Tuning a nanobody against a DUF2591 domain protein

An isoleucine sits on a strand of our target, a DUF2591 domain-containing protein from Burkholderiaceae, offering a binder both a greasy side chain to lean against and a backbone to pair with. Around it lie arginines, aspartates and a helix with exposed leucines.

The target's sequence is: MRVEFVSGILLDYWVARASGIEFKTAREAALALDGQMAPCIFKTAQGTLRIAREDVISAWRPSSDWTIGGDIIGRERIGIIPAGIDWKAYATGDMDATSYGVDPLIAAMRAFVVSKFGKEVPDENIFIQGL

The starting nanobody is: QVQLQESGGGLVQPGGSLRLSCAASGRTDGTLSSSWFRQAPGKEREFVATAEVKSGRTFYADSVQGRFTVSRDNAKNTVYLQMNSLKPEDTAVYYCAILIRLTPDIWRKYWGQGTQVTVSS

Structure prediction before any mutation:
Amino acid sequence: MRVEFVSGILLDYWVARASGIEFKTAREAALALDGQMAPCIFKTAQGTLRIAREDVISAWRPSSDWTIGGDIIGRERIGIIPAGIDWKAYATGDMDATSYGVDPLIAAMRAFVVSKFGKEVPDENIFIQGL
Amino acid sequence: QVQLQESGGGLVQPGGSLRLSCAASGRTDGTLSSSWFRQAPGKEREFVATAEVKSGRTFYADSVQGRFTVSRDNAKNTVYLQMNSLKPEDTAVYYCAILIRLTPDIWRKYWGQGTQVTVSS
């Protein structure tokens, strides 16, 4: 699956993976709130992603929420420039990466994912279905 | 603000039974689930059981399946843990927790102070 075409919940999933955050079931996420496990993401019955961290569960949508995505941009020092009507982003992680998006958050989150995993990631279609 | 008050802990012989209670008060609107955790000396806190409010579903750790039963009295806003066939390995401080939806985007877990259960051989 080419990262340049990944968007929405799948992009948010891979951003979590690029951040070293594991995907778990909702039950396993509830166990993570007892301080024994690292932070994790899970999918709700409504089809949204959440992050369990410390004693709090909150929304996980870095590609559409500047509060979340902006923290990642700052921490990872992601560069963003206009590219016609779209946006181009630069990230330096395990490798130097560029990517594009219809808005700055999408471009930045794609570049971040590419910087950790390269331009292609595994197909996680069962992730949408089996949660 | 949310306050949890646990009770029912104590000393019991192996094979015995205890019933723990946890009464929740304060701003408990939006409670999603009530849970029990335990922590034995020198060990990490572990999940024991959960009761979901809307669905009524219950879930148990493998180590207590078939011996422990979690239930809720919604009118009293109280969760119970019936512990049967107790073993020395069940000796721990038992904590009540509730998960509350504060906003559509923010859920928070609140903890009780714990109650000691000692199963002596």
């Amino acid at each position: 699956m080419r990262v340049e075409f990944v968007s929405g919940i799948l992009l948010d999933y891979w951003v979590a993976r690029a951040s070293g955050i594991e995907f778990k079931t909702a039950r396993e996420a509830a166990l993570a709130l007892d301080g024994q496990m690292a932070p994790c993401i899970f999918k709700t019955a409504q089809g949204t992603l959440r992050i369990a961290r410390e004693d709090v569960i909150s929304a996980w949508r870095p590609s559409s929420d500047w509060t979340i995505g902006g923290d990642i941009i700052g921490r990872e020092r992601i560069g963003i420039i206009p590219a016609g009507i779209d946006w181009k982003a630069y990230a330096t992680g395990d490798m130097d990466a560029t990517s594009y998006g219809v808005d700055p958050l999408i471009a930045a989150m794609r570049a971040f994912v590419v910087s950790k995993f390269g331009k292609e990631v595994p197909d996680e279609n069962i992730f949408i279905q089996g949660l | 603000q949310v306050q949890l008050q646990e009770s029912g802990g104590g000393l019991v012989q192996p094979g015995g039974s205890l019933r723990l209670s946890c009464a929740a008060s304060g701003r408990t609107d939006g409670t999603l689930s009530s849970s029990w955790f335990r922590q034995a000396p020198g060990k990490e806190r572990e999940f024991v059981a959960t009761a979901e409010v809307k669905s009524g579903r219950t879930f148990y750790a493998d180590s207590v399946q078939g011996r422990f039963t979690v239930s809720r009295d919604n009118a009293k806003n109280t969760v119970y843990l019936q512990m049967n066939s107790l073993k020395p390995e069940d000796t721990a401080v038992y904590y009540c927790a509730i998960l509350i939806r504060l906003t559509p985007d923010i859920w928070r877990k609140y903890w009780g102070q714990g109650t000691q259960v000692t199963v002596s051989s």

Every structure and outcome here comes from computational prediction of the interface, not from measurement. Residues are numbered sequentially along each chain, without an antibody numbering scheme.

In the starting model, the binder's CDR3 loop runs alongside the target's strand. Binder residues D105, W107 and K109 pair their backbones with target residues A59, I57 and D55, respectively. The binder's framework residues F37 and F47 rest against L31 on the target's helix. This design is the current lead until a variant beats it, and each variant is built from whichever design leads at the time.

The first mutation is L to I at position 99, in CDR3. This variant's affinity is estimated to be lower than that of the current lead. The binder's L99 rests against the target's I57, whereas the isoleucine version cannot be placed reliably on the target. Isoleucine is the same size but branches closer to the backbone, so shape may matter here as well as greasiness.

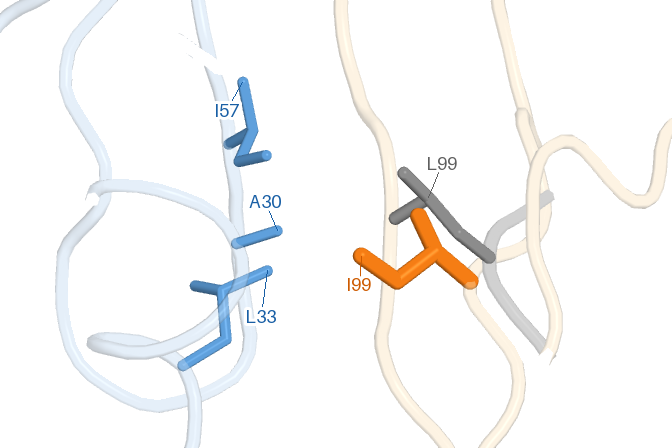
L to I at position 99 near target residues A30, L33 and I57, with the old side chain in gray, the new one in orange and the target's residues in blue. Only one of the repeated predictions is pictured each time, with dashes for its possible hydrogen bonds; a bond that most other predictions lack is treated as absent in the text.

Next, I to T at position 100 is combined with I to L at position 106, both in CDR3. With this pair, predicted affinity stays about where it was. Neither residue at 100 keeps a steady contact with the target. At 106, isoleucine grazes the target's R50, V56, I57 and S58, and leucine grazes all but R50. Such light contact probably leaves little to gain or lose, and neither mutation is kept.

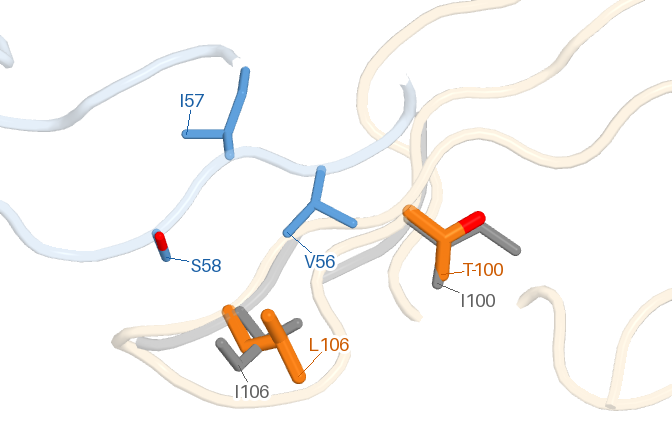
I to L at position 106 and I to T at position 100, with target residues V56, I57 and S58.

The effect of I to V at position 106, on its own, is predicted to be neutral. The smaller valine still brushes the target's V56, I57 and S58. Elsewhere, the binder's R108 settles against the target's V56 while its L99 leaves I57, shifts that may offset each other. The current lead keeps its isoleucine.

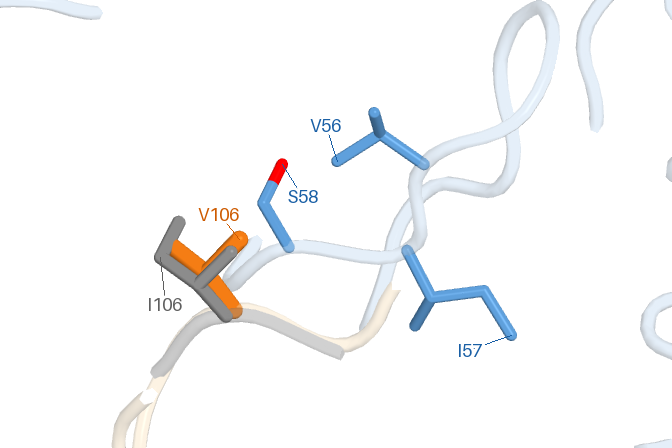
I to V at position 106, beside target residues V56, I57 and S58.

A variant with K to D at position 109, in CDR3, has a lower estimated affinity than the current lead. Besides pairing with the backbone of the target's D55, the binder's K109 lies against the target's L33 and hydrogen bonds to the backbone of A30. With aspartate, no dependable binding arrangement emerges. Its short side chain probably cannot reach the helix as lysine does, and it would put a negative charge near D55.

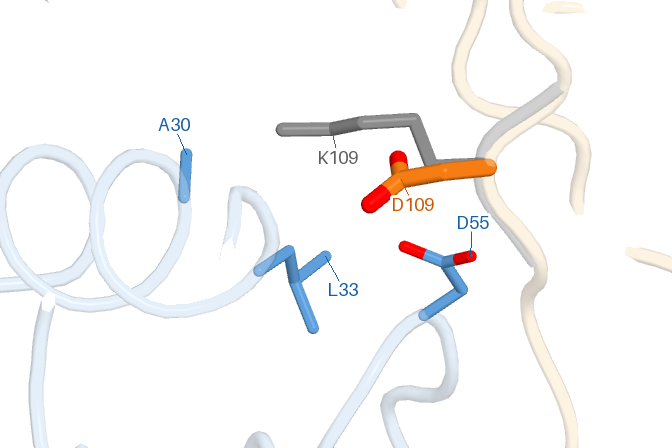
K to D at position 109, laid onto the earlier design's pose, with target residues A30, L33 and D55.

With F to L at position 59, in CDR2, modelled affinity is essentially unchanged. Phenylalanine leans on the target's R27, and leucine touches both R27 and L31. Again the binder's R108 gains contact with V56 as its L99 loses I57. An aromatic ring seems unnecessary at 59, but the mutation is not carried forward.

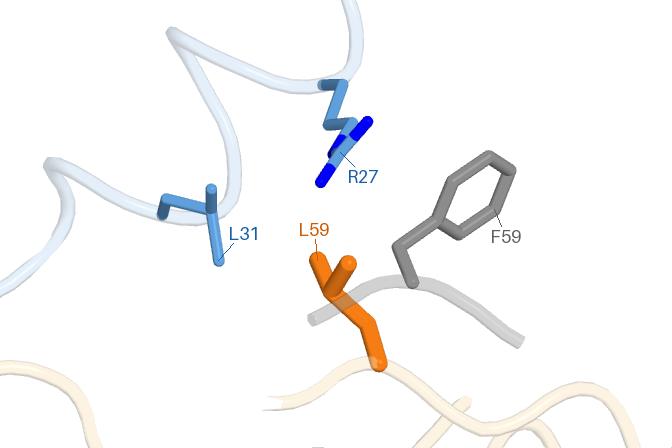
F to L at position 59, with target residues R27 and L31.

The computed effect of P to T at position 104, in CDR3, is neutral. Both residues hydrogen bond to the target's R50 through their backbone, which plausibly explains why the side chain can change at little cost. Proline stays.

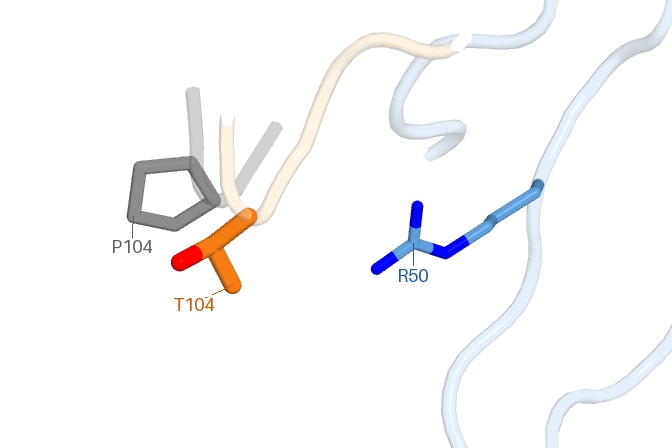
P to T at position 104, next to target residue R50.

Another CDR3 variant joins D to T at position 105 with R to L at position 108. Its estimated affinity is below that of the current lead. The binder's D105 forms a salt bridge with the target's R61, sits against A59, and uses its backbone to hydrogen bond with R50 and A59. Its R108 only skims the target's D55 and V56. The variant's placement is uncertain. Losing the charge that pairs with R61 is a likely cause, though the two mutations cannot be judged separately.

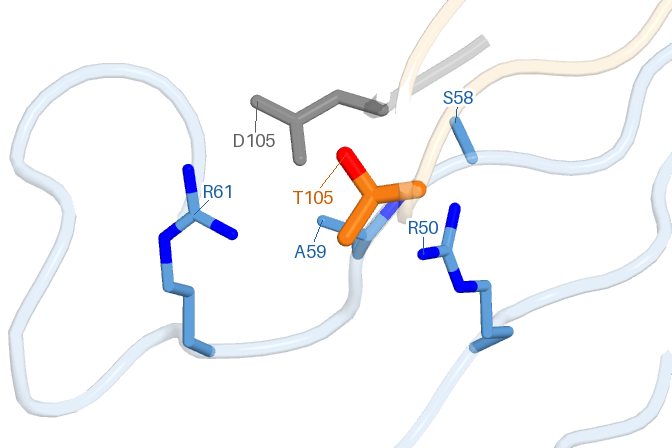
D to T at position 105, laid onto the earlier design's pose, with target residues R50, S58, A59 and R61.

With F to Y at position 59 and L to P at position 99 together, predicted affinity falls. The original residues touch the target's R27 and I57, respectively, and the variant yields no trustworthy complex. Tyrosine adds only a hydroxyl, while proline restricts the backbone and removes its hydrogen bond donor. Proline could therefore distort the base of CDR3, but either mutation may contribute.

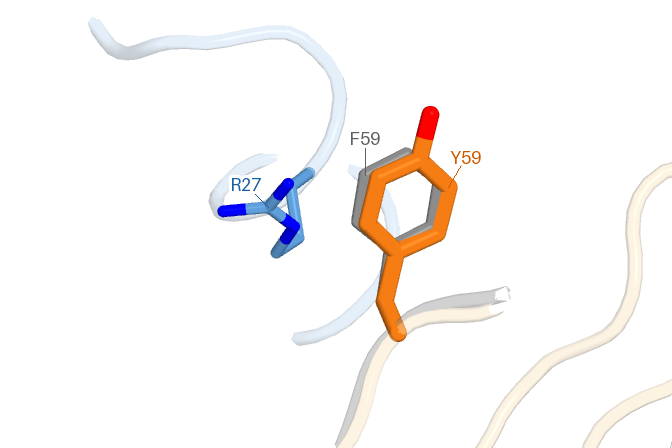
F to Y at position 59, laid onto the earlier design's pose, with target residue R27.

The variant carrying K to W at position 109 is estimated to bind more tightly than the current lead. Tryptophan keeps the backbone pairing with the target's D55 and the contact with its L33, and now also presses against D55. Lysine's hydrogen bond to A30 disappears, as does the contact between the binder's F59 and the target's R27. A broad, uncharged ring may fill the space between helix and strand better than slender lysine or short, acidic aspartate. This variant becomes the current lead.

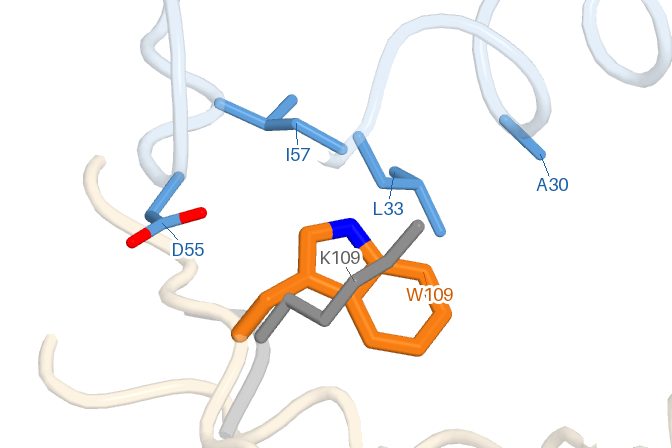
K to W at position 109, among target residues A30, L33, D55 and I57.

With W to Y at position 107, in CDR3, computed affinity falls sharply. The binder's W107 lies against the target's R50 and I57 and pairs with the backbone of I57. The tyrosine version has no well-defined position on the target. Although also aromatic, tyrosine is smaller, and it probably cannot cover the arginine and the isoleucine as tryptophan's double ring does.

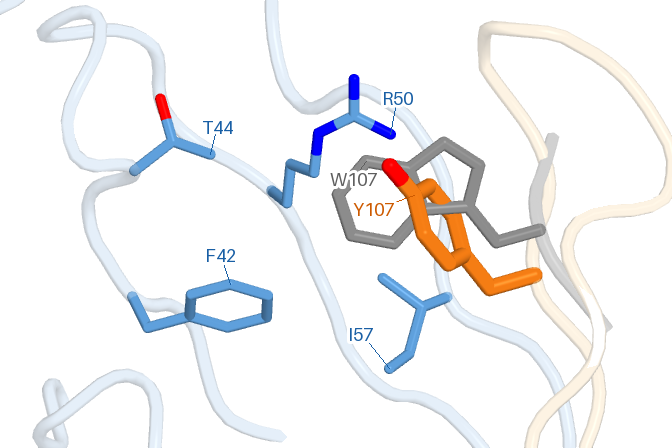
W to Y at position 107, with target residues F42, T44, R50 and I57.

The predicted effect of D to E at position 105 is strongly negative. Glutamate retains the backbone hydrogen bond to the target's R50, but loses the salt bridge with R61 and both the packing and the backbone pairing with A59. The binder's W109 gains packing and a hydrogen bond with the target's A30, evidently too little to compensate. Since the charge is unchanged, the extra methylene group appears to spoil a close geometric fit.

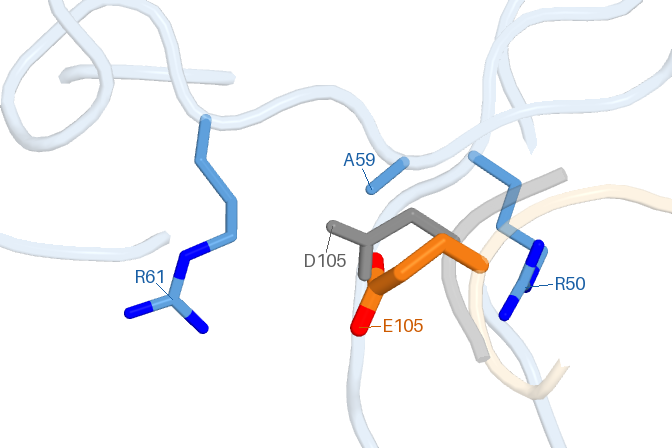
D to E at position 105, with target residues R50, A59 and R61.

In CDR1, G to R at position 30 arrives with S to L at position 33. This variant's estimated affinity is far higher than that of the current lead. Binder position 30 has no steady target contact before or after. At 33, where serine had none, leucine just reaches the target's A30, and the binder's F59 regains its contact with R27. These small changes do not explain so large a gain. Leucine might add a greasy surface facing the helix, or replacing glycine might stiffen the loop, but neither mutation can take sole credit. Both are carried forward alongside W109.

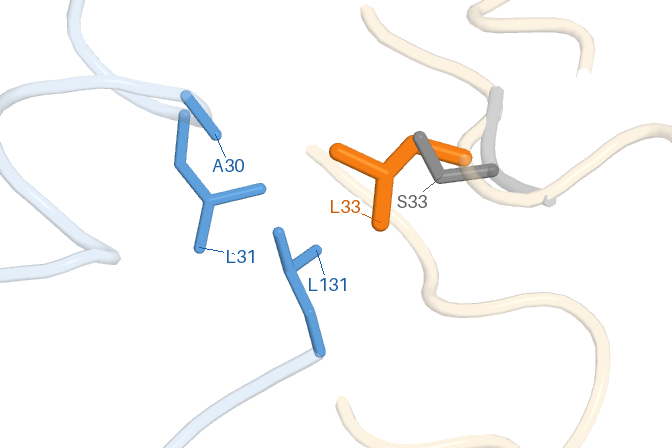
S to L at binder position 33, with target residues A30, L31 and L131.

With D to S at position 29, also in CDR1, predicted affinity holds roughly level. Neither side chain makes lasting contact with the target, which fits the outcome, although the binder's R108 picks up contact with the target's V56. The current lead is unchanged.

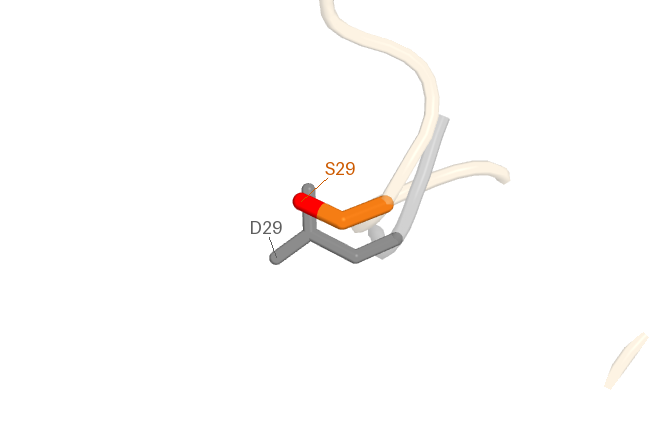
D to S at position 29, with no target residue close enough to be drawn.

The following variant pairs R to S at position 57, in CDR2, with R to P at position 108. The modelled effect on binding is severely negative. The binder's R57 only brushes the target's L131, and its R108 lightly touches D55 and V56, yet the variant cannot be positioned with any certainty. Proline between the binder's W107 and W109 could disrupt their backbone pairing with the target, though a cost from the serine cannot be excluded.

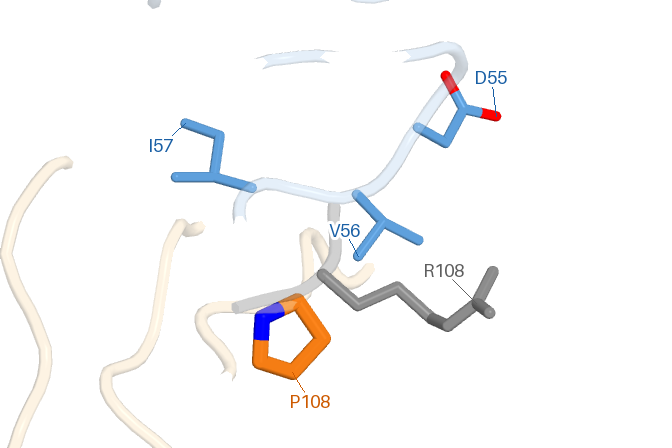
R to P at position 108, with target residues D55, V56 and I57.

For L to E at binder position 33, estimated affinity is far below that of the current lead. Leucine makes only glancing contact with the target's A30, and glutamate gives no convincing complex. A charge may be poorly tolerated near the nonpolar A30 and L31 of the target's helix. This suggests that the position matters, without showing how much of the earlier CDR1 gain belongs to leucine.

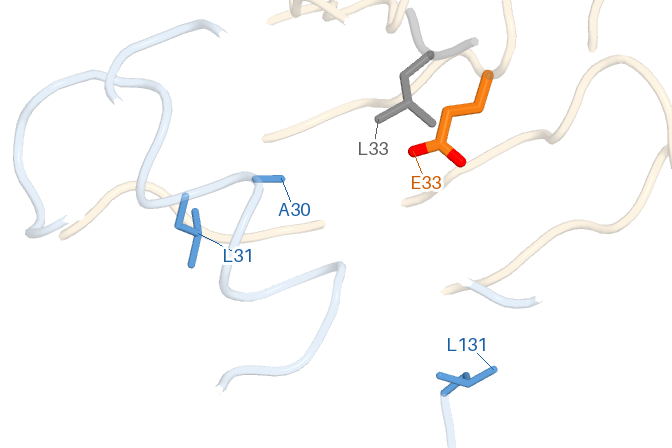
L to E at binder position 33, with target residues A30, L31 and L131.

With R to E at position 101, in CDR3, predicted affinity rises. Neither residue touches the target consistently, so direct contacts offer no explanation. The charge reversal might influence the loop's shape or its longer-range electrostatics. The mutation is kept.

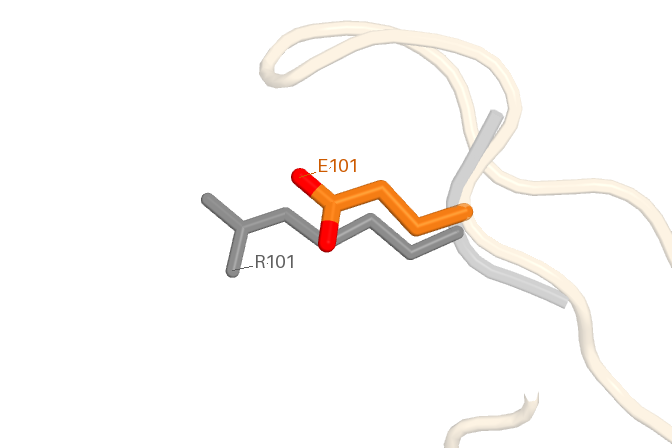
R to E at position 101, with no target residue near enough to be drawn.

That variant is the best design overall, and it is predicted to bind far better than the starting nanobody. It carries G to R at position 30, S to L at position 33, R to E at position 101 and K to W at position 109.

Its sequence is: QVQLQESGGGLVQPGGSLRLSCAASGRTDRTLLSSWFRQAPGKEREFVATAEVKSGRTFYADSVQGRFTVSRDNAKNTVYLQMNSLKPEDTAVYYCAILIELTPDIWRWYWGQGTQVTVSS

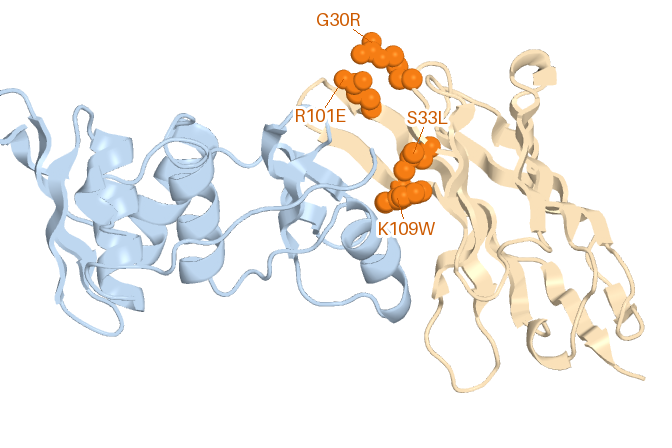
The whole final complex, with the target in pale blue, the binder in pale orange and the side chains that differ from the start as orange spheres.

For this target, the predictions favor a CDR3 that pairs its backbone with the target's D55, I57 and A59. Along that stretch they prefer aspartate at binder position 105 to meet the target's R61, tryptophan at 107 to cover R50 and I57, and tryptophan at 109 to lie against L33 and D55. Leucine at 99 adds further packing against I57.

The framework supports this in the confidently modelled final complex. The binder's F37 and F47 rest on the target's L31, the backbone of its Y60 hydrogen bonds to R27, and its W111 touches the target's L33 and hydrogen bonds to D55. The predictions also favor arginine at binder position 30 together with leucine at 33, and glutamate at 101, despite their having little or no direct contact.

The substitutions tried at binder positions 29, 100, 104 and 106 look tolerable, as does leucine at 59. The models argue against acidic residues at 33 or 109, and probably against proline at 99 or 108, though each proline comes with a second mutation. They also warn against assuming that a similar side chain is safe at the heart of the interface: isoleucine at 99 weakens predicted binding, and glutamate at 105 or tyrosine at 107 weakens it greatly.